# Side-chain replacements in a minibinder against a PadR family regulator

The site on this PadR family transcriptional regulator from Bacillales mixes small and aromatic side chains with many charged ones, mostly basic. A binder must cover the nonpolar patches while giving partners to the polar groups it takes out of water. Here a helical 75-residue minibinder is varied, and each mutant is compared with the current lead, the best design so far. All structures and outcomes below are computed predictions, and none has been measured.

Target: MRSDILRGHLDSIILRLLREGDSYGYELSKTISRWTAGKFEIKEATLYAVFQRLEKKQLIDSYFGERTHGGKRKYYTITPLGRAYLHEMVNEWREVKEIVDTFLEGTDE

Starting binder: NNLSLPERRMRILLRILELLDDELARLHRIEEEHEAHGHHGKIGGLTAEEVDERIFRAEQAAQAVAKAMDAVESQ

Modelled complex:
Amino acid sequence: MRSDILRGHLDSIILRLLREGDSYGYELSKTISRWTAGKFEIKEATLYAVFQRLEKKQLIDSYFGERTHGGKRKYYTITPLGRAYLHEMVNEWREVKEIVDTFLEGTDE
Amino acid sequence: NNLSLPERRMRILLRILELLDDELARLHRIEEEHEAHGHHGKIGGLTAEEVDERIFRAEQAAQAVAKAMDAVESQ
């Protein structure tokens, strides 16, 4: 699968995952790979560009949590604005899917 | 075609991000081995405490790079 198509949906994907619970970069990277059965892979450090964008838009917040050996881990949490934004994006996706499916669904090669 | 100054800066930042991704992947493998083996001694030349500290530093660096990339895109 071409990863550049999915990059246009990363904001919604991250918000959707954070709706399930607060998380951190490495965990989100693993979850994306697992949920897509490895069809979509994104590296942890690349996700920080997504987090920066979402935080700037106030769609997520961050805080430091504990690590086992005294280090800190930055957790991300979805905000009420982020939940509203995600809701709108899901509705938009449903419309896009409906339109595209009108033309592409049922066409077999 | 010659790259503009913002384009050259973005290329450097993307390369740094790639290096940080490689380092984080290595450190997370060591972290998982420490968790599996009870956090004793050194794995990959690092104690469990040293791995946690290095992951924190690498994460901070990746965040700084992401912030710098955003600033370049705003120019």
């Amino acid at each position: 699968m071409r990863s550049d198509i999915l990059r246009g949906h990363l904001d919604s994907i991250i918000l959707r995952l954070l709706r399930e619970g607060d998380s951190y970069g490495y965990e989100l990277s693993k979850t994306i790979s697992r949920w897509t059965a490895g069809k979509f892979e994104i590296k942890e450090a690349t996700l920080y560009a997504v987090f920066q964008r979402l935080e700037k838009k106030q769609l997520i917040d961050s805080y430091f949590g504990e690590r086992t050996h005294g280090g800190k881990r930055k957790y991300y949490t979805i905000t009420p604005l982020g939940r509203a934004y995600l809701h709108e994006m899901v509705n938009e996706w449903r419309e896009v899917k409906e339109i595209v499916d009108t033309f592409l669904e049922g066409t077999d090669e | 075609n010659n790259l503009s100054l913002p384009e050259r800066r973005m290329r450097i930042l993307l390369r740094i991000l790639e290096l940080l991704d490689d380092e984080l992947a290595r450190l997370h493998r060591i972290e998982e081995e420490h968790e599996a083996h009870g956090h004793h001694g050194k794995i990959g030349g690092l104690t469990a405490e040293e791995v946690d500290e290095r992951i924190f530093r690498a994460e901070q660096a990746a965040q700084a790079v992401a912030k710098a990339m955003d600033a370049v895109e705003s120019q």

Replacements always refer to the binder.

## Leu17→Ile, Asp21→Asn and Glu31→Arg

Leu17 rests on target Ala45. Asp21 lies against target Lys43 and Ala45, hydrogen-bonding to the Ala45 backbone and Thr46, while Glu31 forms salt bridges with target Arg67 and Arg73. The mutant is predicted to diminish binding sharply and has no reliable docking geometry. Repulsion between Arg31 and those arginines is plausible, but is not tested separately.

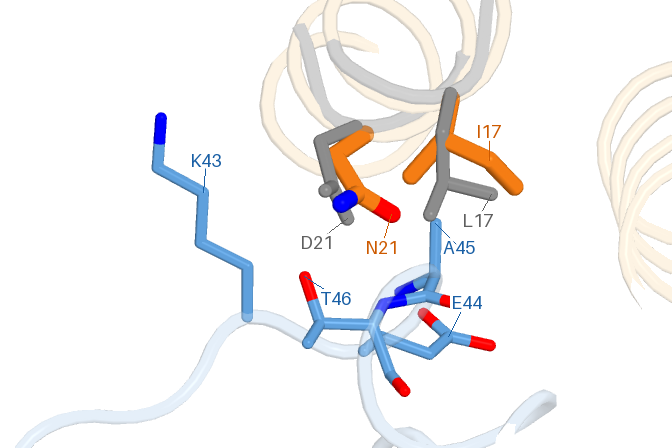
Asp21→Asn and Leu17→Ile are overlaid on the earlier pose near target Lys43 to Thr46, with old side chains gray, new ones orange and target residues blue. Throughout, dashed lines are the polar contacts of just the one model drawn; the text follows the consensus of the predictions, so the two can differ.

## Asp22→Glu

Asp22 only grazes target Lys43. Predicted binding is essentially unchanged. Glu22 finds no lasting partner, suggesting a peripheral position, and the starting design stays.

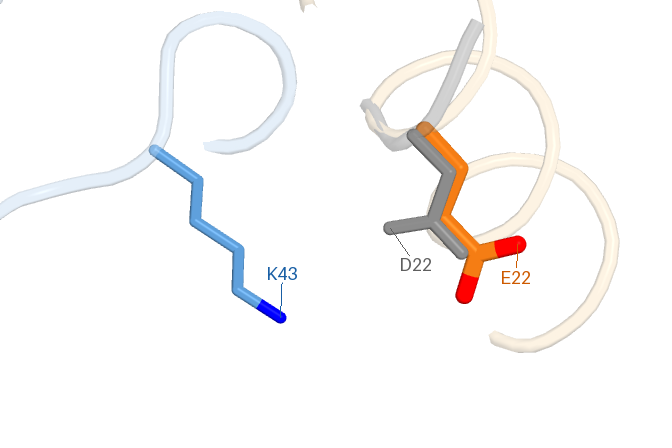
Asp22→Glu is shown beside target Lys43.

## Asp21→Asn, Gln63→Asp and Asp70→Leu

Asp21 hydrogen-bonds to target Ala45 and Thr46. Gln63 leans on target Tyr48 and hydrogen-bonds to Lys74, and Asp70 touches target Gln52 and pairs with Lys56. Together the replacements are predicted to boost binding, and this mutant becomes the current lead.

Asn21 preserves the old contacts without a charge. Asp63 stays on Tyr48, forms a salt bridge with Lys74 and hydrogen-bonds to Gln52. Leu70 trades its predecessor's salt bridge for packing against Gln52 and Lys56, and binder Ala66 and Lys67 also settle on Gln52. Better charge pairing and packing may both contribute, but no single replacement can be credited.

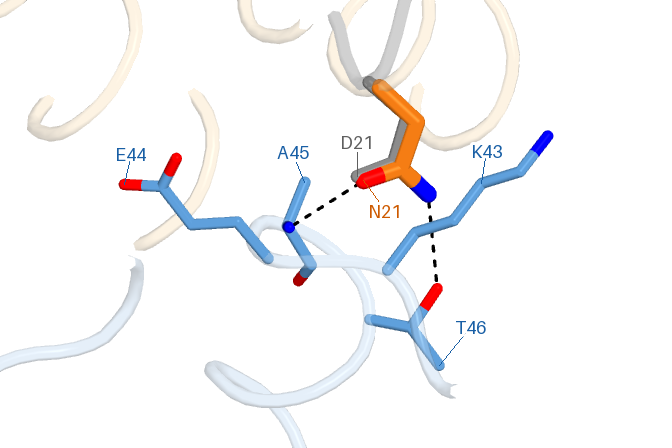
Asp21→Asn is shown with target Lys43, Glu44, Ala45 and Thr46.

## Glu59→Asp, Asp63→Gln and Ser74→Asp

Glu59 touches target Tyr48 near the like-charged Glu44, Asp63 pairs with target Lys74, and Ser74 has no steady partner. A large loss of binding is predicted. Asp59 hydrogen-bonds to Tyr48 but remains near Glu44, Gln63 reduces the salt bridge to a hydrogen bond, and Asp74 merely brushes target Lys56. Binder Lys67 and Leu70 also lose packing, so several causes are possible.

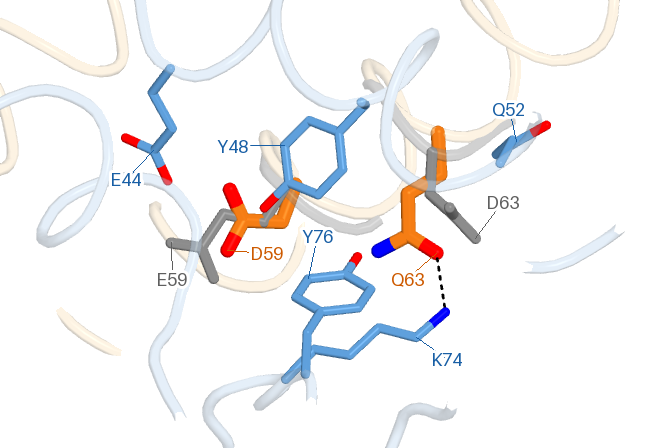
Asp63→Gln and Glu59→Asp are shown with target Glu44, Tyr48, Gln52 and Lys74.

## Ala66→Arg

Ala66 sits against target Tyr48 and Gln52. This replacement alone is predicted to diminish binding severely, leaving no dependable model of the complex. The space probably fits a methyl group but not a long, charged side chain.

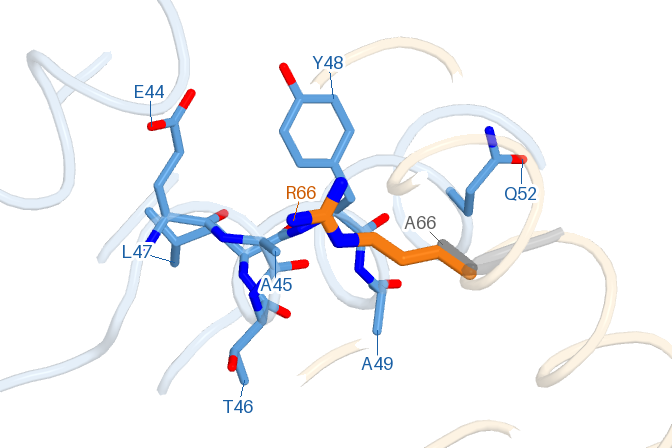
Ala66→Arg is overlaid on the earlier pose near target Tyr48, Ala49 and Gln52.

## Asp52→Ser

Asp52 lies along target Arg67 and forms a salt bridge with it. The mutant is predicted to bind about as well as the current lead and is not retained. Ser52 hydrogen-bonds to the backbone of target Thr68, which may offset the lost charge pair.

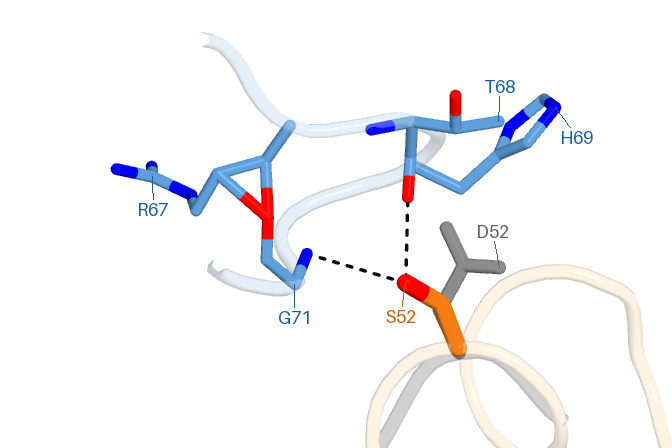
Asp52→Ser is shown with target Arg67, Thr68, His69 and Gly71.

## Ile55→Phe

Ile55 makes only glancing contact with target Arg67. Phenylalanine here is predicted to diminish binding. The ring does pack on Arg67, and binder Glu59 gains a salt bridge with that residue, while Leu70 leaves target Lys56. The bulkier group may shift the binder, but the contacts do not clearly explain the loss.

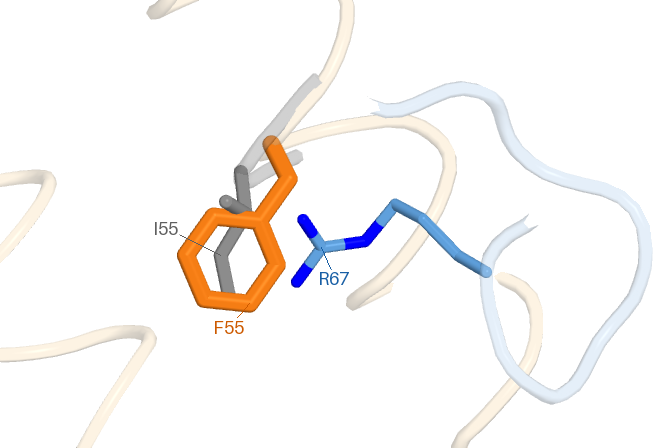
Ile55→Phe is shown beside target Arg67.

## His39→Pro

His39, in the binder's loop, touches and hydrogen-bonds to target His69. Predicted binding hardly moves, and the current lead stands. Pro39 scarcely reaches His69, so this loop contact seems dispensable.

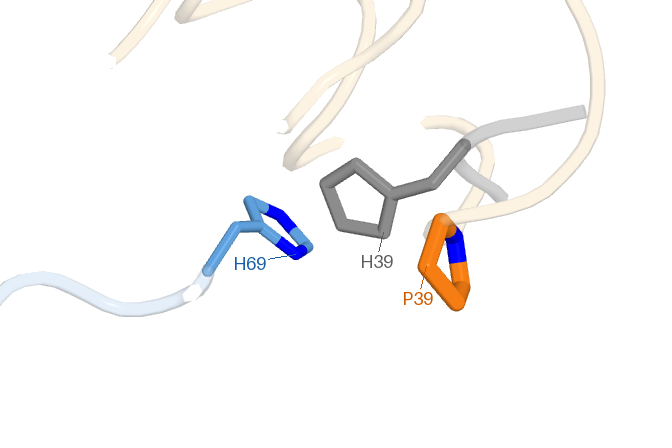
His39→Pro is shown beside target His69.

## Glu59→Ile

Glu59 rests on target Tyr48, close to the negative charge of Glu44. The replacement has no appreciable predicted effect and is set aside. Ile59 keeps the tyrosine contact and removes the like-charge pairing, which apparently costs little.

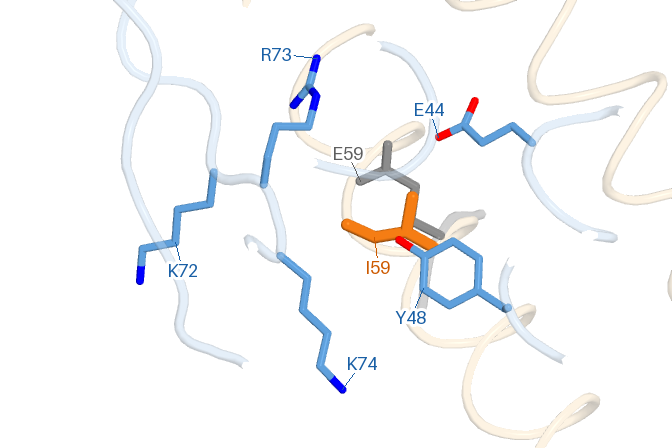
Glu59→Ile is shown with target Glu44, Tyr48 and Lys72 to Lys74.

## Leu17→Phe, Leu24→Val and Gln60→Ala

Leu17 covers target Ala45 and Thr46, Leu24 lies on target Glu44, and Gln60 has no consistent contact. Predicted binding falls steeply, and the binder cannot be placed with confidence. Phe17 may crowd the target helix or Val24 may fall short of Glu44, but the effects cannot be separated.

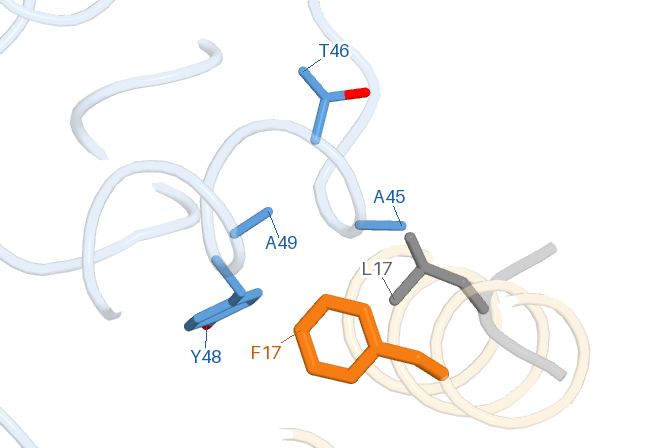
Leu17→Phe is shown with target Ala45, Thr46, Tyr48 and Ala49.

## Glu32→Asp

Glu32 hydrogen-bonds to target Tyr26. Shortening it leaves predicted binding much the same, and glutamate stays. Asp32 keeps the hydrogen bond, so either acid appears to reach.

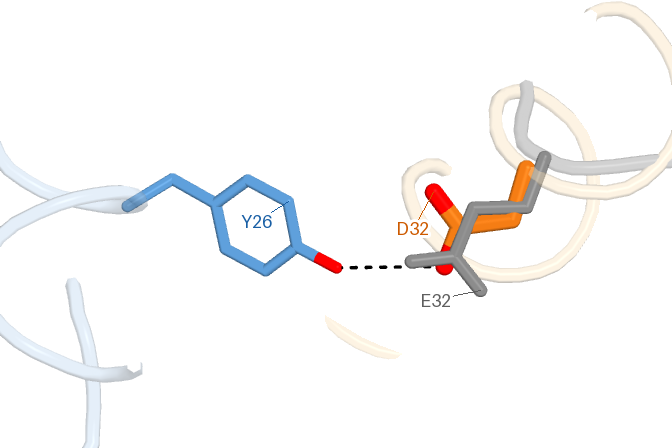
Glu32→Asp is shown beside target Tyr26.

## Leu17→Ile, His28→Gly and Asp52→Leu

Leu17 touches target Ala45 and Thr46, His28 lies on target Tyr26 and hydrogen-bonds to Glu44, and Asp52 pairs with target Arg67. The combination is predicted to diminish binding greatly, with no credible pose. Glycine removes the histidine's contacts and may loosen the helix, while leucine offers Arg67 no polar partner. Either could contribute.

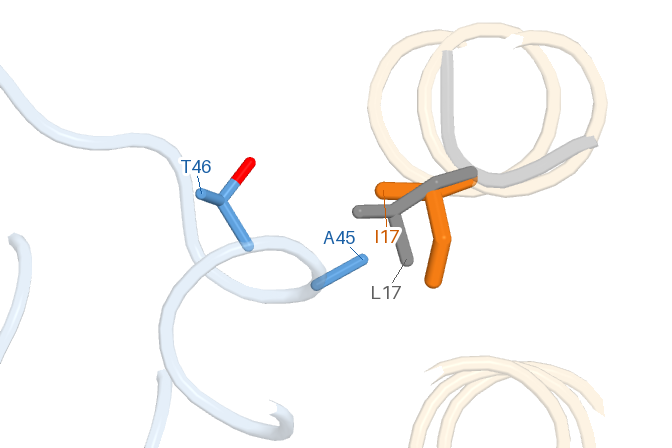
Leu17→Ile is overlaid on the earlier pose near target Ala45 and Thr46.

## Phe56→Glu, Ala62→Glu and Leu70→Lys

Phe56 packs against target Phe64 and Lys72, Ala62 against Ala45 and Tyr48, and Leu70 against Gln52 and Lys56. Binding is predicted to be far weaker, and the arrangement of the complex is uncertain. Each nonpolar contact residue becomes charged, which probably disrupts packing, and Lys70 may also repel target Lys56.

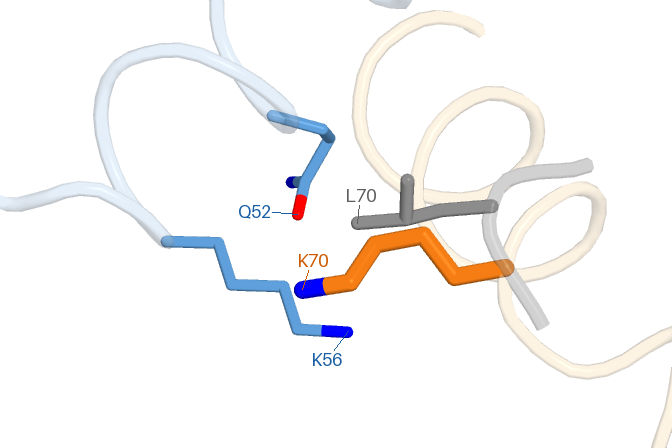
Leu70→Lys is overlaid on the earlier pose near target Gln52 and Lys56.

## Glu31→Asp, Phe56→Tyr and Asp63→Asn

Glu31 pairs with target Arg67, Phe56 touches target Phe64 and Lys72, and Asp63 engages target Tyr48, Gln52 and Lys74. These replacements are predicted to diminish binding. Asp31 keeps its salt bridge, but Tyr56 loses Phe64, Asn63 retains only the Gln52 hydrogen bond, and binder Leu70 slips off target Lys56. These losses may share responsibility.

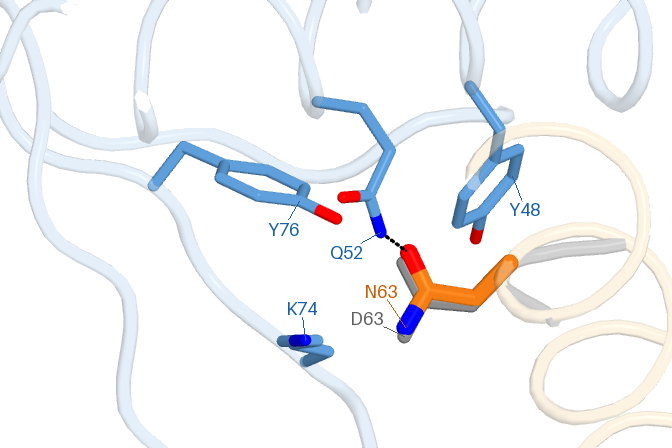
Asp63→Asn is shown with target Tyr48, Gln52, Lys74 and Tyr76.

## Glu31→Tyr, Asp63→Asn and Ala66→Gly

Glu31 and Asp63 form salt bridges with target Arg67 and Lys74, respectively, and Ala66 fits against target Tyr48 and Gln52. The prediction is a steep drop in binding. Tyr31 only skims target His69, Asn63 hydrogen-bonds to target Gln52 and Tyr76, and Gly66 makes faint contact. Losing both charge pairs and the methyl group likely outweighs the new interactions.

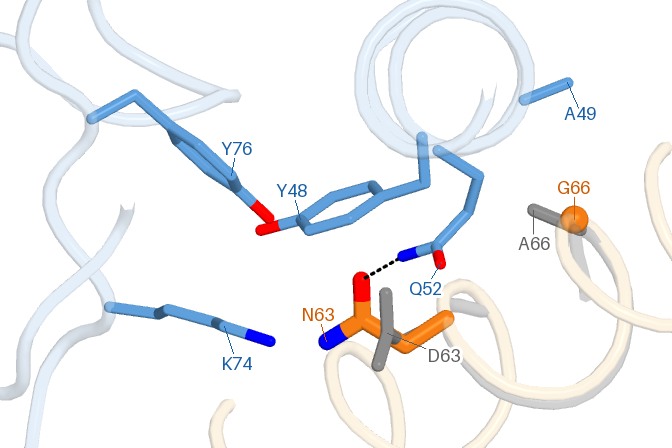
Asp63→Asn and Ala66→Gly are shown with target Tyr48, Ala49, Gln52, Lys74 and Tyr76.

## Leu17→Ile

Leu17 lies over target Ala45 and Thr46. On its own, isoleucine is predicted to boost binding, and the mutant becomes the current lead. Ile17 packs only on Ala45, so added contact does not explain the gain; its branched shape may fit better. The earlier losses in mutants containing Ile17 therefore probably arise from the accompanying replacements.

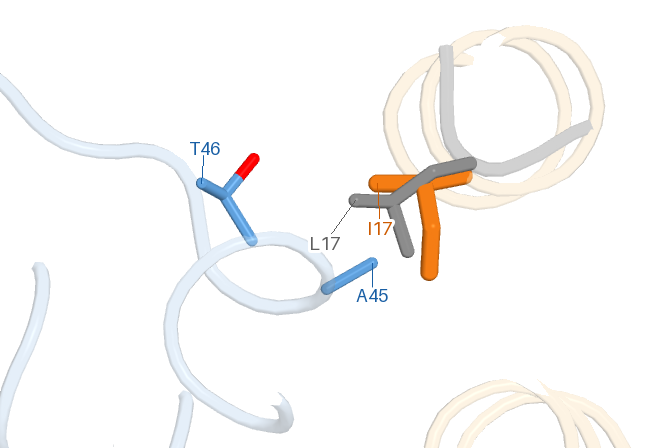
Leu17→Ile is shown with target Ala45 and Thr46.

## What the target wants from a binder

The best design carries Leu17→Ile, Asp21→Asn, Gln63→Asp and Asp70→Leu. It is predicted to bind far better than the starting design, through a confidently modelled interface.

Final binder: NNLSLPERRMRILLRIIELLNDELARLHRIEEEHEAHGHHGKIGGLTAEEVDERIFRAEQAADAVAKAMLAVESQ

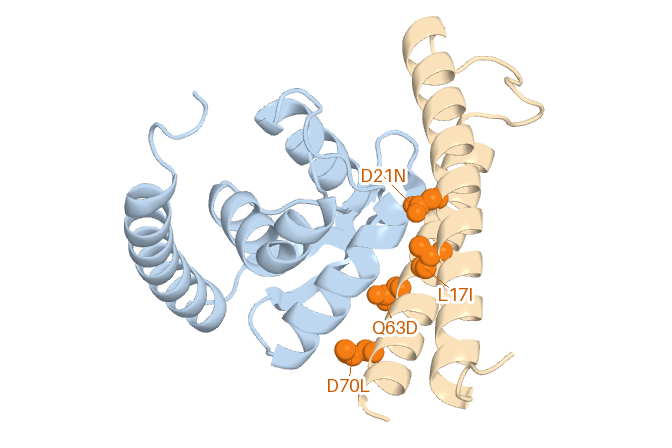
The final complex has the target in pale blue, the binder in pale orange and side chains that differ from the start as orange spheres.

The predictions favor close packing along the target helix from Glu44 to Lys56: binder Ile17 on Ala45, Leu24 on Glu44, small alanines at 62 and 66 against Tyr48, and Leu70 on Gln52 and Lys56. Binder Phe56 covers target Phe64 and Lys72. Among polar contacts, they favor Asn21 at target Ala45 and Thr46, His28 at Tyr26 and Glu44, and acids at 31 and 63 facing Arg67 and Lys74. Apart from Ile17 and Ala66, these preferences rest on grouped replacements.

Binder positions 22, 32, 39, 52 and 59 each tolerate the single replacement tried. The clearest things to avoid are arginine at 66 and, less severely, phenylalanine at 55. Grouped replacements also argue against charging the nonpolar contacts, placing glycine in the contact helices, or removing the acids at 31 and 63.